Side-chain swaps in a nanobody against Legionella D-lyxose ketol-isomerase

Target, D-lyxose ketol-isomerase (possibly one domain of it): MDDSSFREIIAKDEDFLIFKLNIDKDTNLPNHKPKGQTTIIPIRGKGYLTKNGDKIEIKPGTAIGLTPNDTHCLVTETSLEVLVVEIL

Starting nanobody: QVQLVESGGGLVQAGGSLRLSCAASGSIYWIYIMGWYRQAPGKQRELVAAINSGGRTEYADSVKGRFTISRDNAKNTVYLQMNSLKPGDTAVYYCNLRLFIGPDSEDYWGQGTQVTVSS

Modelled complex:
């Protein structure tokens, strides 16, 4: 199994990575910290993200910024498609 | 760093069942593939089953319909339910975690757990 079944690289260079990610419904991802500045931009679906204990809705029209100091977890309520921008 | 701890192996008669567990701890990122490989004496390590963070699964043809991989994301734990076991399933079973971090990936392996199926 490779990551092409759930992650599509859109653009990358030495400084950034932009990809689309498909996450199945009812997925719970545990608390962790991103390696660098990360922005999550939902395209389709819904769920929520807990950021440093605060619950943030994930749906089209939102954008969530995360730094390496942000502990977060993600819960999907439907299948979720997101665009992710990572500064490397 | 990530550590993987397998459990649930043992000796079972053909036709029996076992459930393997693999608990992951440490710095785990949300983009991963986690699963089970096995290695019998004199053979190469082969994929048994895997599940990604999106919930998609993959199985070796030899175990389809008999083995089921599942996960508990709150505990960072995957399970392999092994039914209708055959002597040919005898092997050391290894947990694997592949993390996708930026453009790179990192692989982690457990120590392995022995599964022995007697006729």
């Amino acid at each position: 199994m490779d990551d092409s079944s759930f992650r599509e690289i859109i653009a990358k260079d030495e400084d950034f990575l932009i990809f689309k990610l498909n996450i199945d419904k009812d997925t719970n991802l545990p608390n962790h910290k991103p390696k660098g500045q990360t922005t999550i931009i939902p395209i389709r679906g819904k769920g929520y993200l807990t950021k440093n204990g605060d619950k943030i809705e994930i749906k089209p029209g939102t954008a969530i910024g995360l730094t390496p100091n942000d502990t977060h977890c993600l819960v999907t309520e439907t299948s979720l498609e997101v665009l992710v921008v990572e500064i490397l | 760093q990530v550590q993987l701890v397998e459990s649930g192996g043992g000796l079972v008669q053909a036709g029996g069942s076992l459930r393997l567990s693999c608990a992951a701890s440490g710095s785990i990122y949300w983009i991963y593939i986690m699963g089970w490989y096995r290695q019998a004496p004199g053979k190469q390590r082969e994929l048994v089953a895997a599940i990604n963070s999106g919930g998609r699964t993959e199985y070796a043809d030899s175990v389809k319909g008999r083995f089921t991989i599942s996960r508990d994301n709150a505990k960072n734990t995957v399970y392999l339910q092994m039914n209708s076991l055959k002597p040919g399933d005898t092997a050391v079973y290894y947990c694997n975690l592949r993390l996708f971090i930026g453009p790179d990936s990192e692989d982690y392996w457990g120590q392995g757990t022995q599964v022995t199926v007697s006729s």

Numbering runs sequentially along each chain, not by an antibody scheme. The starting nanobody's CDR1 lay against a largely hydrophobic target surface including F19, L21, I23 and I40. CDR2 met target M1, F6 and D24, while CDR3 reached D3, R7, K35 and L88. Nothing here was measured: every structure and outcome is a prediction. Each variant was built on, and compared with, the best design so far, called the incumbent. All swaps are in the nanobody.

Variant 1. S53R changed a CDR2 serine that grazed target F6, I23, T27 and L29, and F100L a CDR3 ring resting on D3, F6 and R7. Predicted binding was reduced. No reliable pose emerged; arginine may have been too bulky for that mostly nonpolar spot, or leucine a poor substitute for the ring.

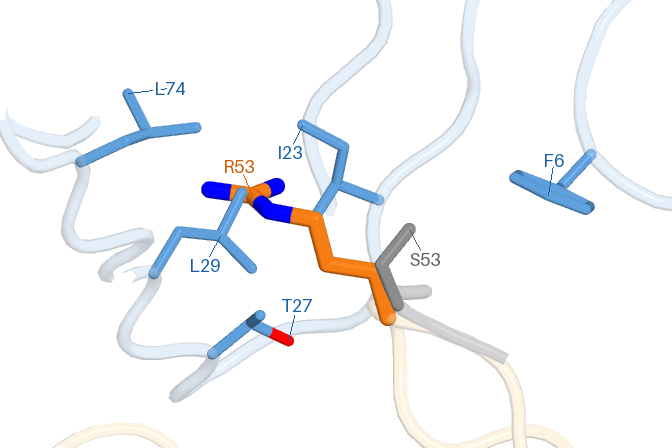
S53R overlaid on the earlier pose near target F6, I23 and L29, with the old side chain gray, the new orange and target residues blue. The close-ups each come from a single predicted structure, whose polar contacts are dashed; the text counts only contacts that most of the models share.

Variant 2. I31N replaced a CDR1 isoleucine touching target F6, R7, F19 and L21. E58L removed a CDR2 glutamate hydrogen-bonded to the M1 backbone. The pair outperformed the start in silico by a wide margin and became the incumbent. In a shifted pose, N31 touched F19, while nanobody L58 and A50 settled against F6 and N52 bonded to its backbone. A more hydrophobic cradle for F6 plausibly helped, though neither swap was tested alone.

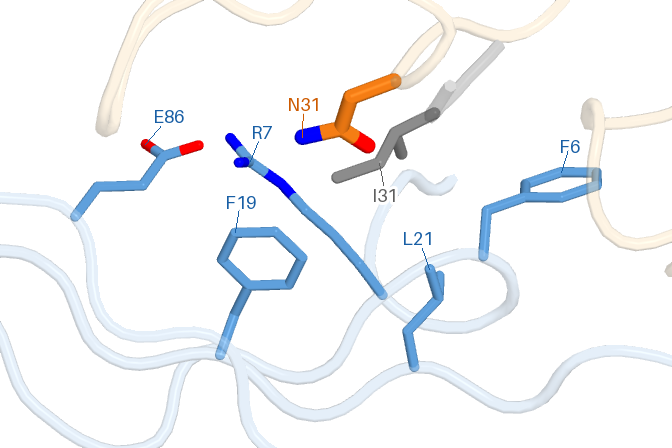
I31N beside target F6, R7, F19 and L21.

Variant 3. W30R replaced the CDR1 tryptophan that lay on target L21, L29 and H32 and bonded to H72. P103F changed a CDR3 proline resting on L88. Predicted binding was sharply reduced, with no dependable pose. Putting a charge where a large ring had covered leucines was probably costly, and losing proline may have loosened CDR3.

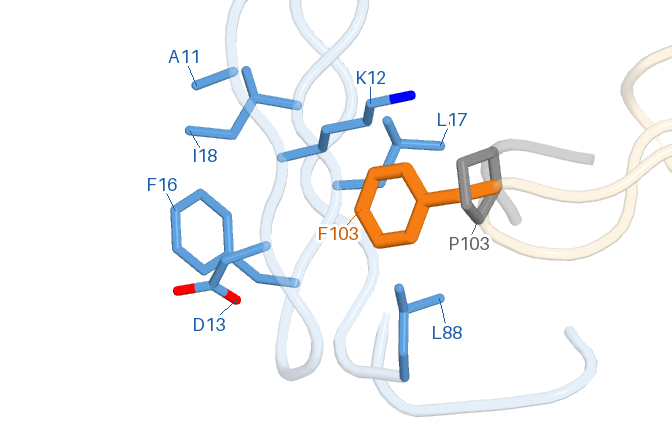
P103F overlaid on the earlier pose near target K12, L17 and L88.

Variant 4. L58G removed the leucine on target F6, and F100S the ring on D3 and R7. This variant underperformed badly in silico. G58 only brushed M1 and F6, and S100 hydrogen-bonded to R7. That bond and a new salt bridge from nanobody E106 to K35 apparently could not repay the lost packing.

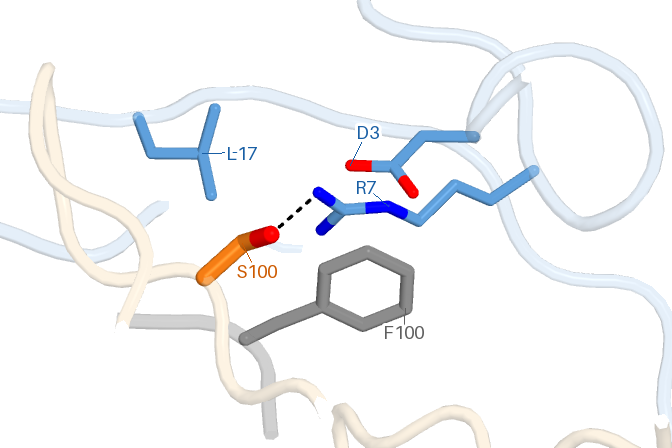
F100S with target D3, R7 and L17.

Variant 5. Y29D replaced a CDR1 tyrosine that lay along target H32, K33 and P34 and hydrogen-bonded to H72. N52L removed the CDR2 asparagine bonded to the F6 backbone. Predicted binding fell steeply, and the pose was uncertain. Aspartate lacks tyrosine's broad face, and leucine's side chain cannot hydrogen-bond, so either might have been responsible.

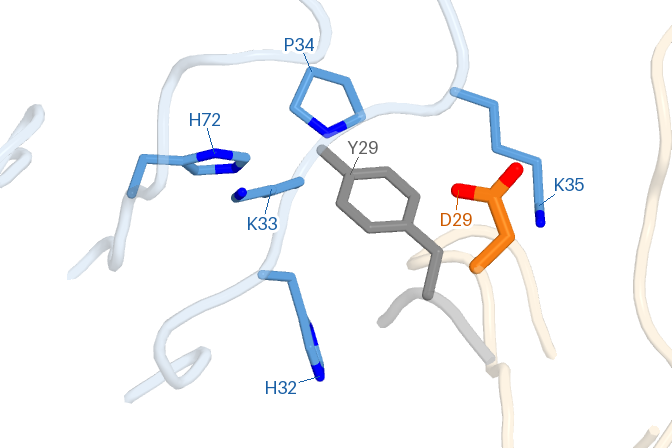
Y29D overlaid on the earlier pose near target H32, P34 and H72.

Variant 6. N52D altered the same partner of target F6, while G54L replaced a glycine whose backbone paired with that of D24. In silico the pair underperformed heavily and found no convincing pose. Aspartate keeps asparagine's shape but cannot donate a side-chain hydrogen bond, and leucine may have crowded the close backbone approach.

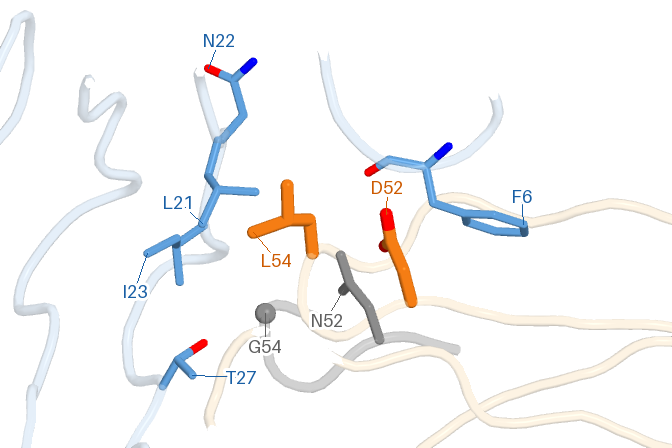
G54L and N52D near target F6, N22 and I23.

Variant 7. N52I again changed the asparagine on target F6, and P103K the proline on L88. A large reduction in predicted binding followed, without a trustworthy pose. Like leucine and aspartate, isoleucine offers no side-chain donor, which suggested that the amide at 52 mattered, although the lysine may have contributed.

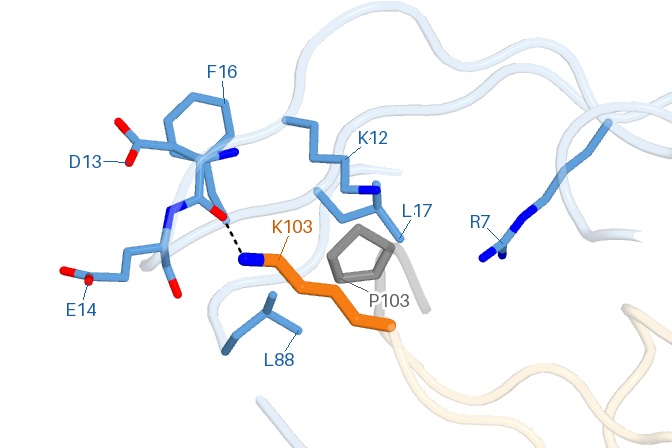
P103K near target K12, D13 and L88.

Variant 8. G54Y replaced the glycine paired with target D24, and R98Y a CDR3 arginine salt-bridged to D3. Predicted binding was greatly reduced, and no pose could be assigned with confidence. Position 54 may lack room for a large side chain, and tyrosine at 98 could not preserve the charge pair.

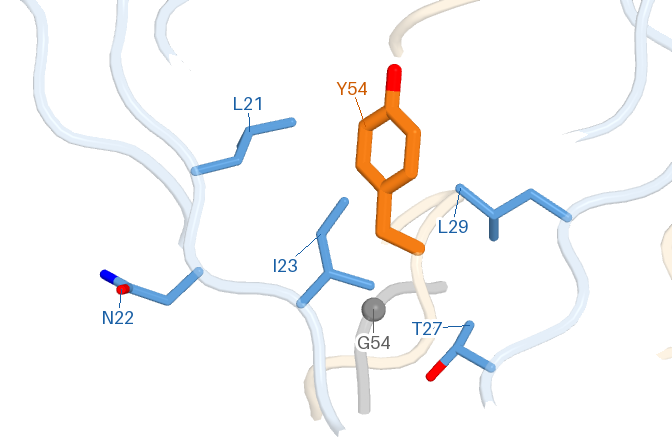
G54Y near target L21, N22, I23 and T27.

Variant 9. Y29F removed the hydroxyl from the tyrosine bonded to target H72, and S53E changed a serine barely in reach of T27 and L29. The variant underperformed in silico. F29 still touched H32 and H72, but without the hydrogen bond. E53 lay against L21 and I23 and took over the D24 backbone pairing from G54, while framework R71 and N73 lost bonds to T27 and N28. The lost bonds, or a charge beside hydrophobic residues, could explain the decline.

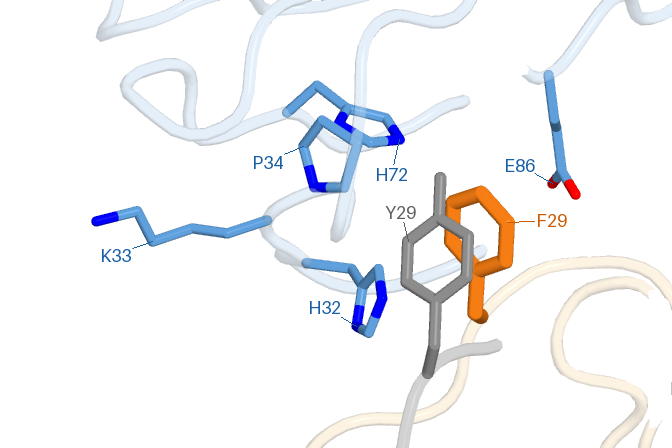
Y29F with target H32, P34 and H72.

Variant 10. Y29F was combined with N52L, changing the partners of target H72 and F6 together. Predicted binding dropped far below the incumbent's, with no reliable pose. Since F29 had allowed a pose in variant 9, suspicion fell mainly on the loss of N52.

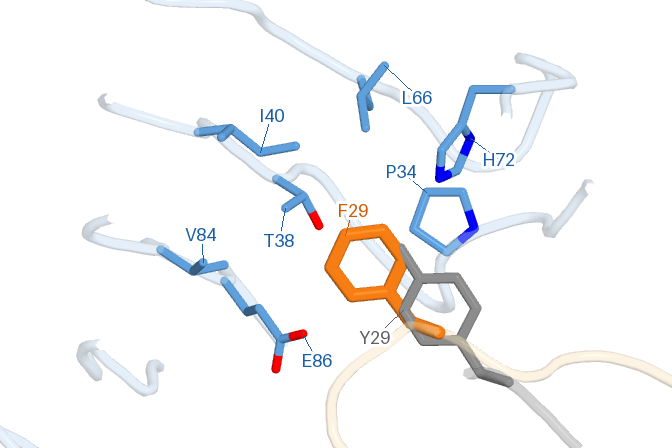
Y29F near target P34, H72 and E86.

Variant 11. Y29A cut back the tyrosine spanning target H32 to P34 and H72, and P103K replaced the proline on L88. The result underperformed markedly in silico. A29 kept only H32. K103 touched L88 and bonded to the D13 backbone, but neighboring G102 lost its bond to R7. The lysine's new contacts seemingly could not offset a missing ring and a disturbed loop.

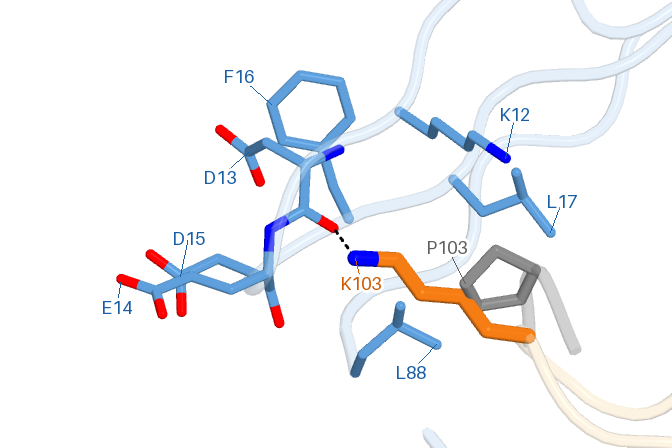
P103K with target K12, D13 and L88.

Variant 12. I51V shortened a CDR2 residue that scarcely met target F6. R56K replaced an arginine that lay on F6 and bonded to the S5 backbone. Predicted binding was essentially unchanged, and the incumbent stayed. V51 remained peripheral, and K56 rested on S5 and F6 without the bond, suggesting that packing mattered more here than hydrogen bonding.

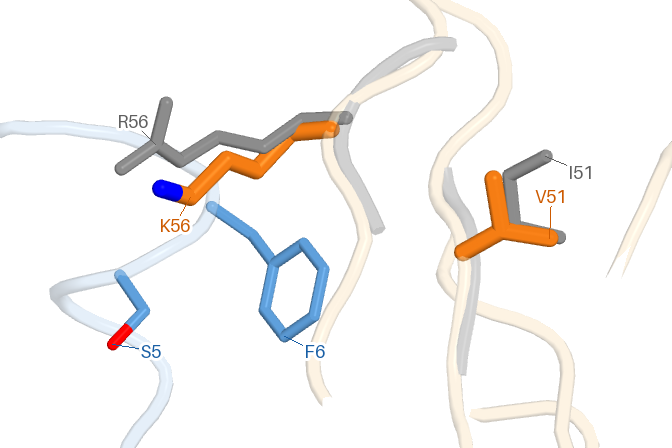
R56K and I51V beside target S5 and F6.

Variant 13. I33L reshaped a CDR1 side chain on target M1 and F6, and N96D changed a CDR3 residue just brushing M1. Predicted binding was much reduced. L33 kept both partners and D96 had no steady contact, but the pose moved, parting nanobody Y29 from H72 and A50 from F6. The local contacts did not explain that shift.

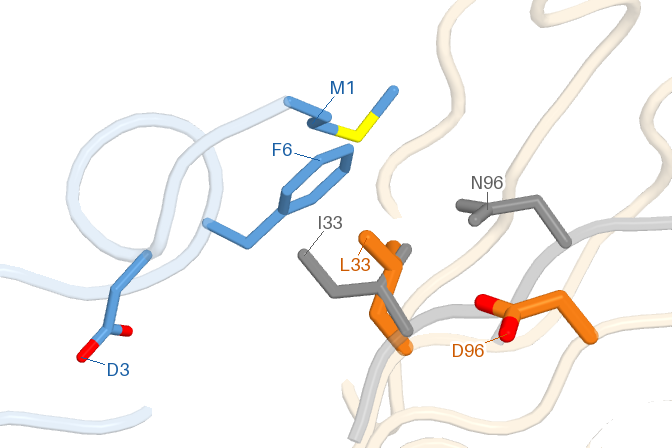
I33L and N96D near target M1, D3 and F6.

Variant 14. R56L replaced the arginine on target S5 and F6, and I101E a CDR3 isoleucine with no stable contact. Predicted binding was improved, and this variant became the incumbent. L56 kept the F6 packing, while E101 hydrogen-bonded to H32 and the K35 backbone. As the pose shifted, nanobody W30 traded packing on L29 and H32 for I23, I40 and H72. Glutamate probably suited the histidine and lysine, and leucine the aromatic ring, but their shares could not be separated.

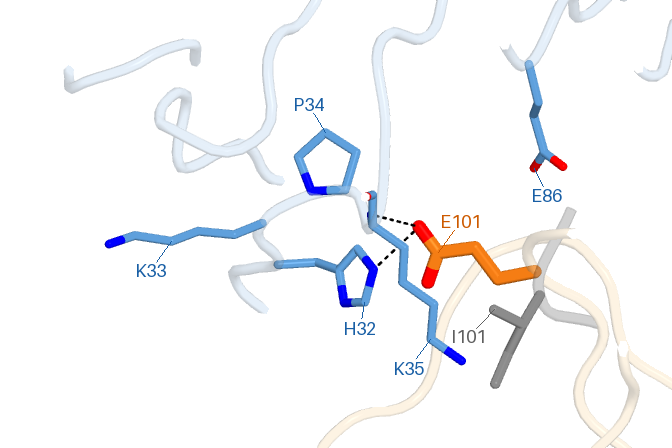
I101E near target H32 and K35, with the earlier binder overlaid on the variant's pose.

Variant 15. L56P replaced the leucine on target F6, and T57Y a threonine at the fringe of that ring. The pair underperformed severely in silico, leaving the pose in doubt. Arginine, lysine and leucine had all fitted at 56, so proline may have distorted the backbone, though the added tyrosine could also have interfered.

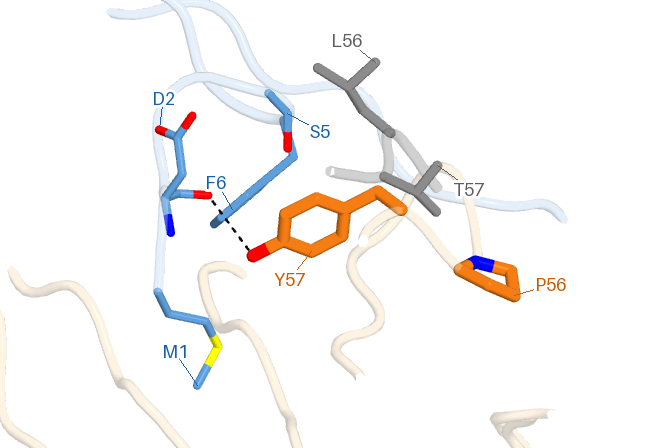
T57Y and L56P near target M1, S5 and F6.

Variant 16. G55H changed a CDR2 glycine that grazed target D24, and P103V the proline, by then only lightly touching L88. Predicted binding was reduced substantially. H55 bonded to D24 and V103 touched K12, but nanobody W30 lost H72 and N31 lost L21. Glycine and proline may have mattered more for loop shape than for contact.

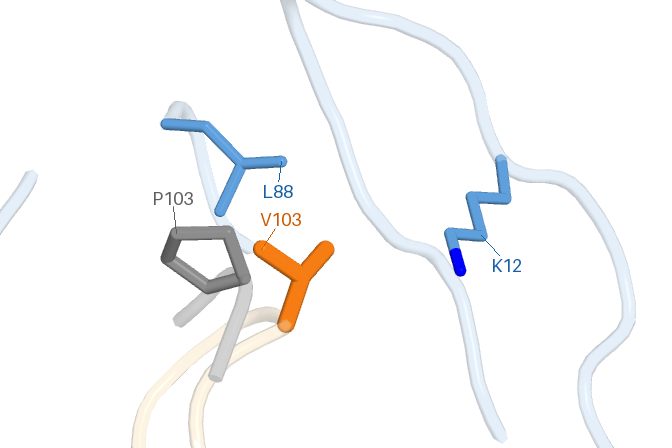
P103V with target K12 and L88.

The best design was variant 14, carrying I31N, R56L, E58L and I101E. It far outperformed the start in silico, with a confidently modelled interface.

Final nanobody: QVQLVESGGGLVQAGGSLRLSCAASGSIYWNYIMGWYRQAPGKQRELVAAINSGGLTLYADSVKGRFTISRDNAKNTVYLQMNSLKPGDTAVYYCNLRLFEGPDSEDYWGQGTQVTVSS

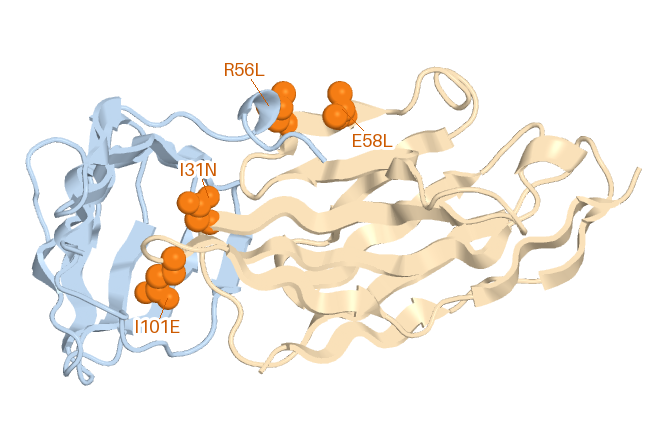
The final complex, with the target pale blue, the nanobody pale orange and side chains that differ from the start as orange spheres.

For this target, the predictions favored surrounding F6 with nonpolar nanobody side chains (I33, A50, L56 and L58), while N52 bonded to its backbone. They favored aromatic residues at three sites: W30 on target L21, I23 and I40, Y29 at H32 and H72, and F100 on D3 and R7. The smaller, polar N31 fitted beside F19 and L21. Charged residues worked where they had partners, with nanobody R98 at D3, R71 at D24 and E101 at H32 and K35. Small S53 and G54 paired with the target backbone at D24 and N22.

The predictions disfavored replacing N52 or P103, enlarging positions 53 to 55, losing the aromatic rings or the Y29 hydroxyl, and placing proline at 56. New hydrogen bonds did not rescue variants that gave up established packing. Because all swaps came in pairs, these preferences remain inferences about individual positions.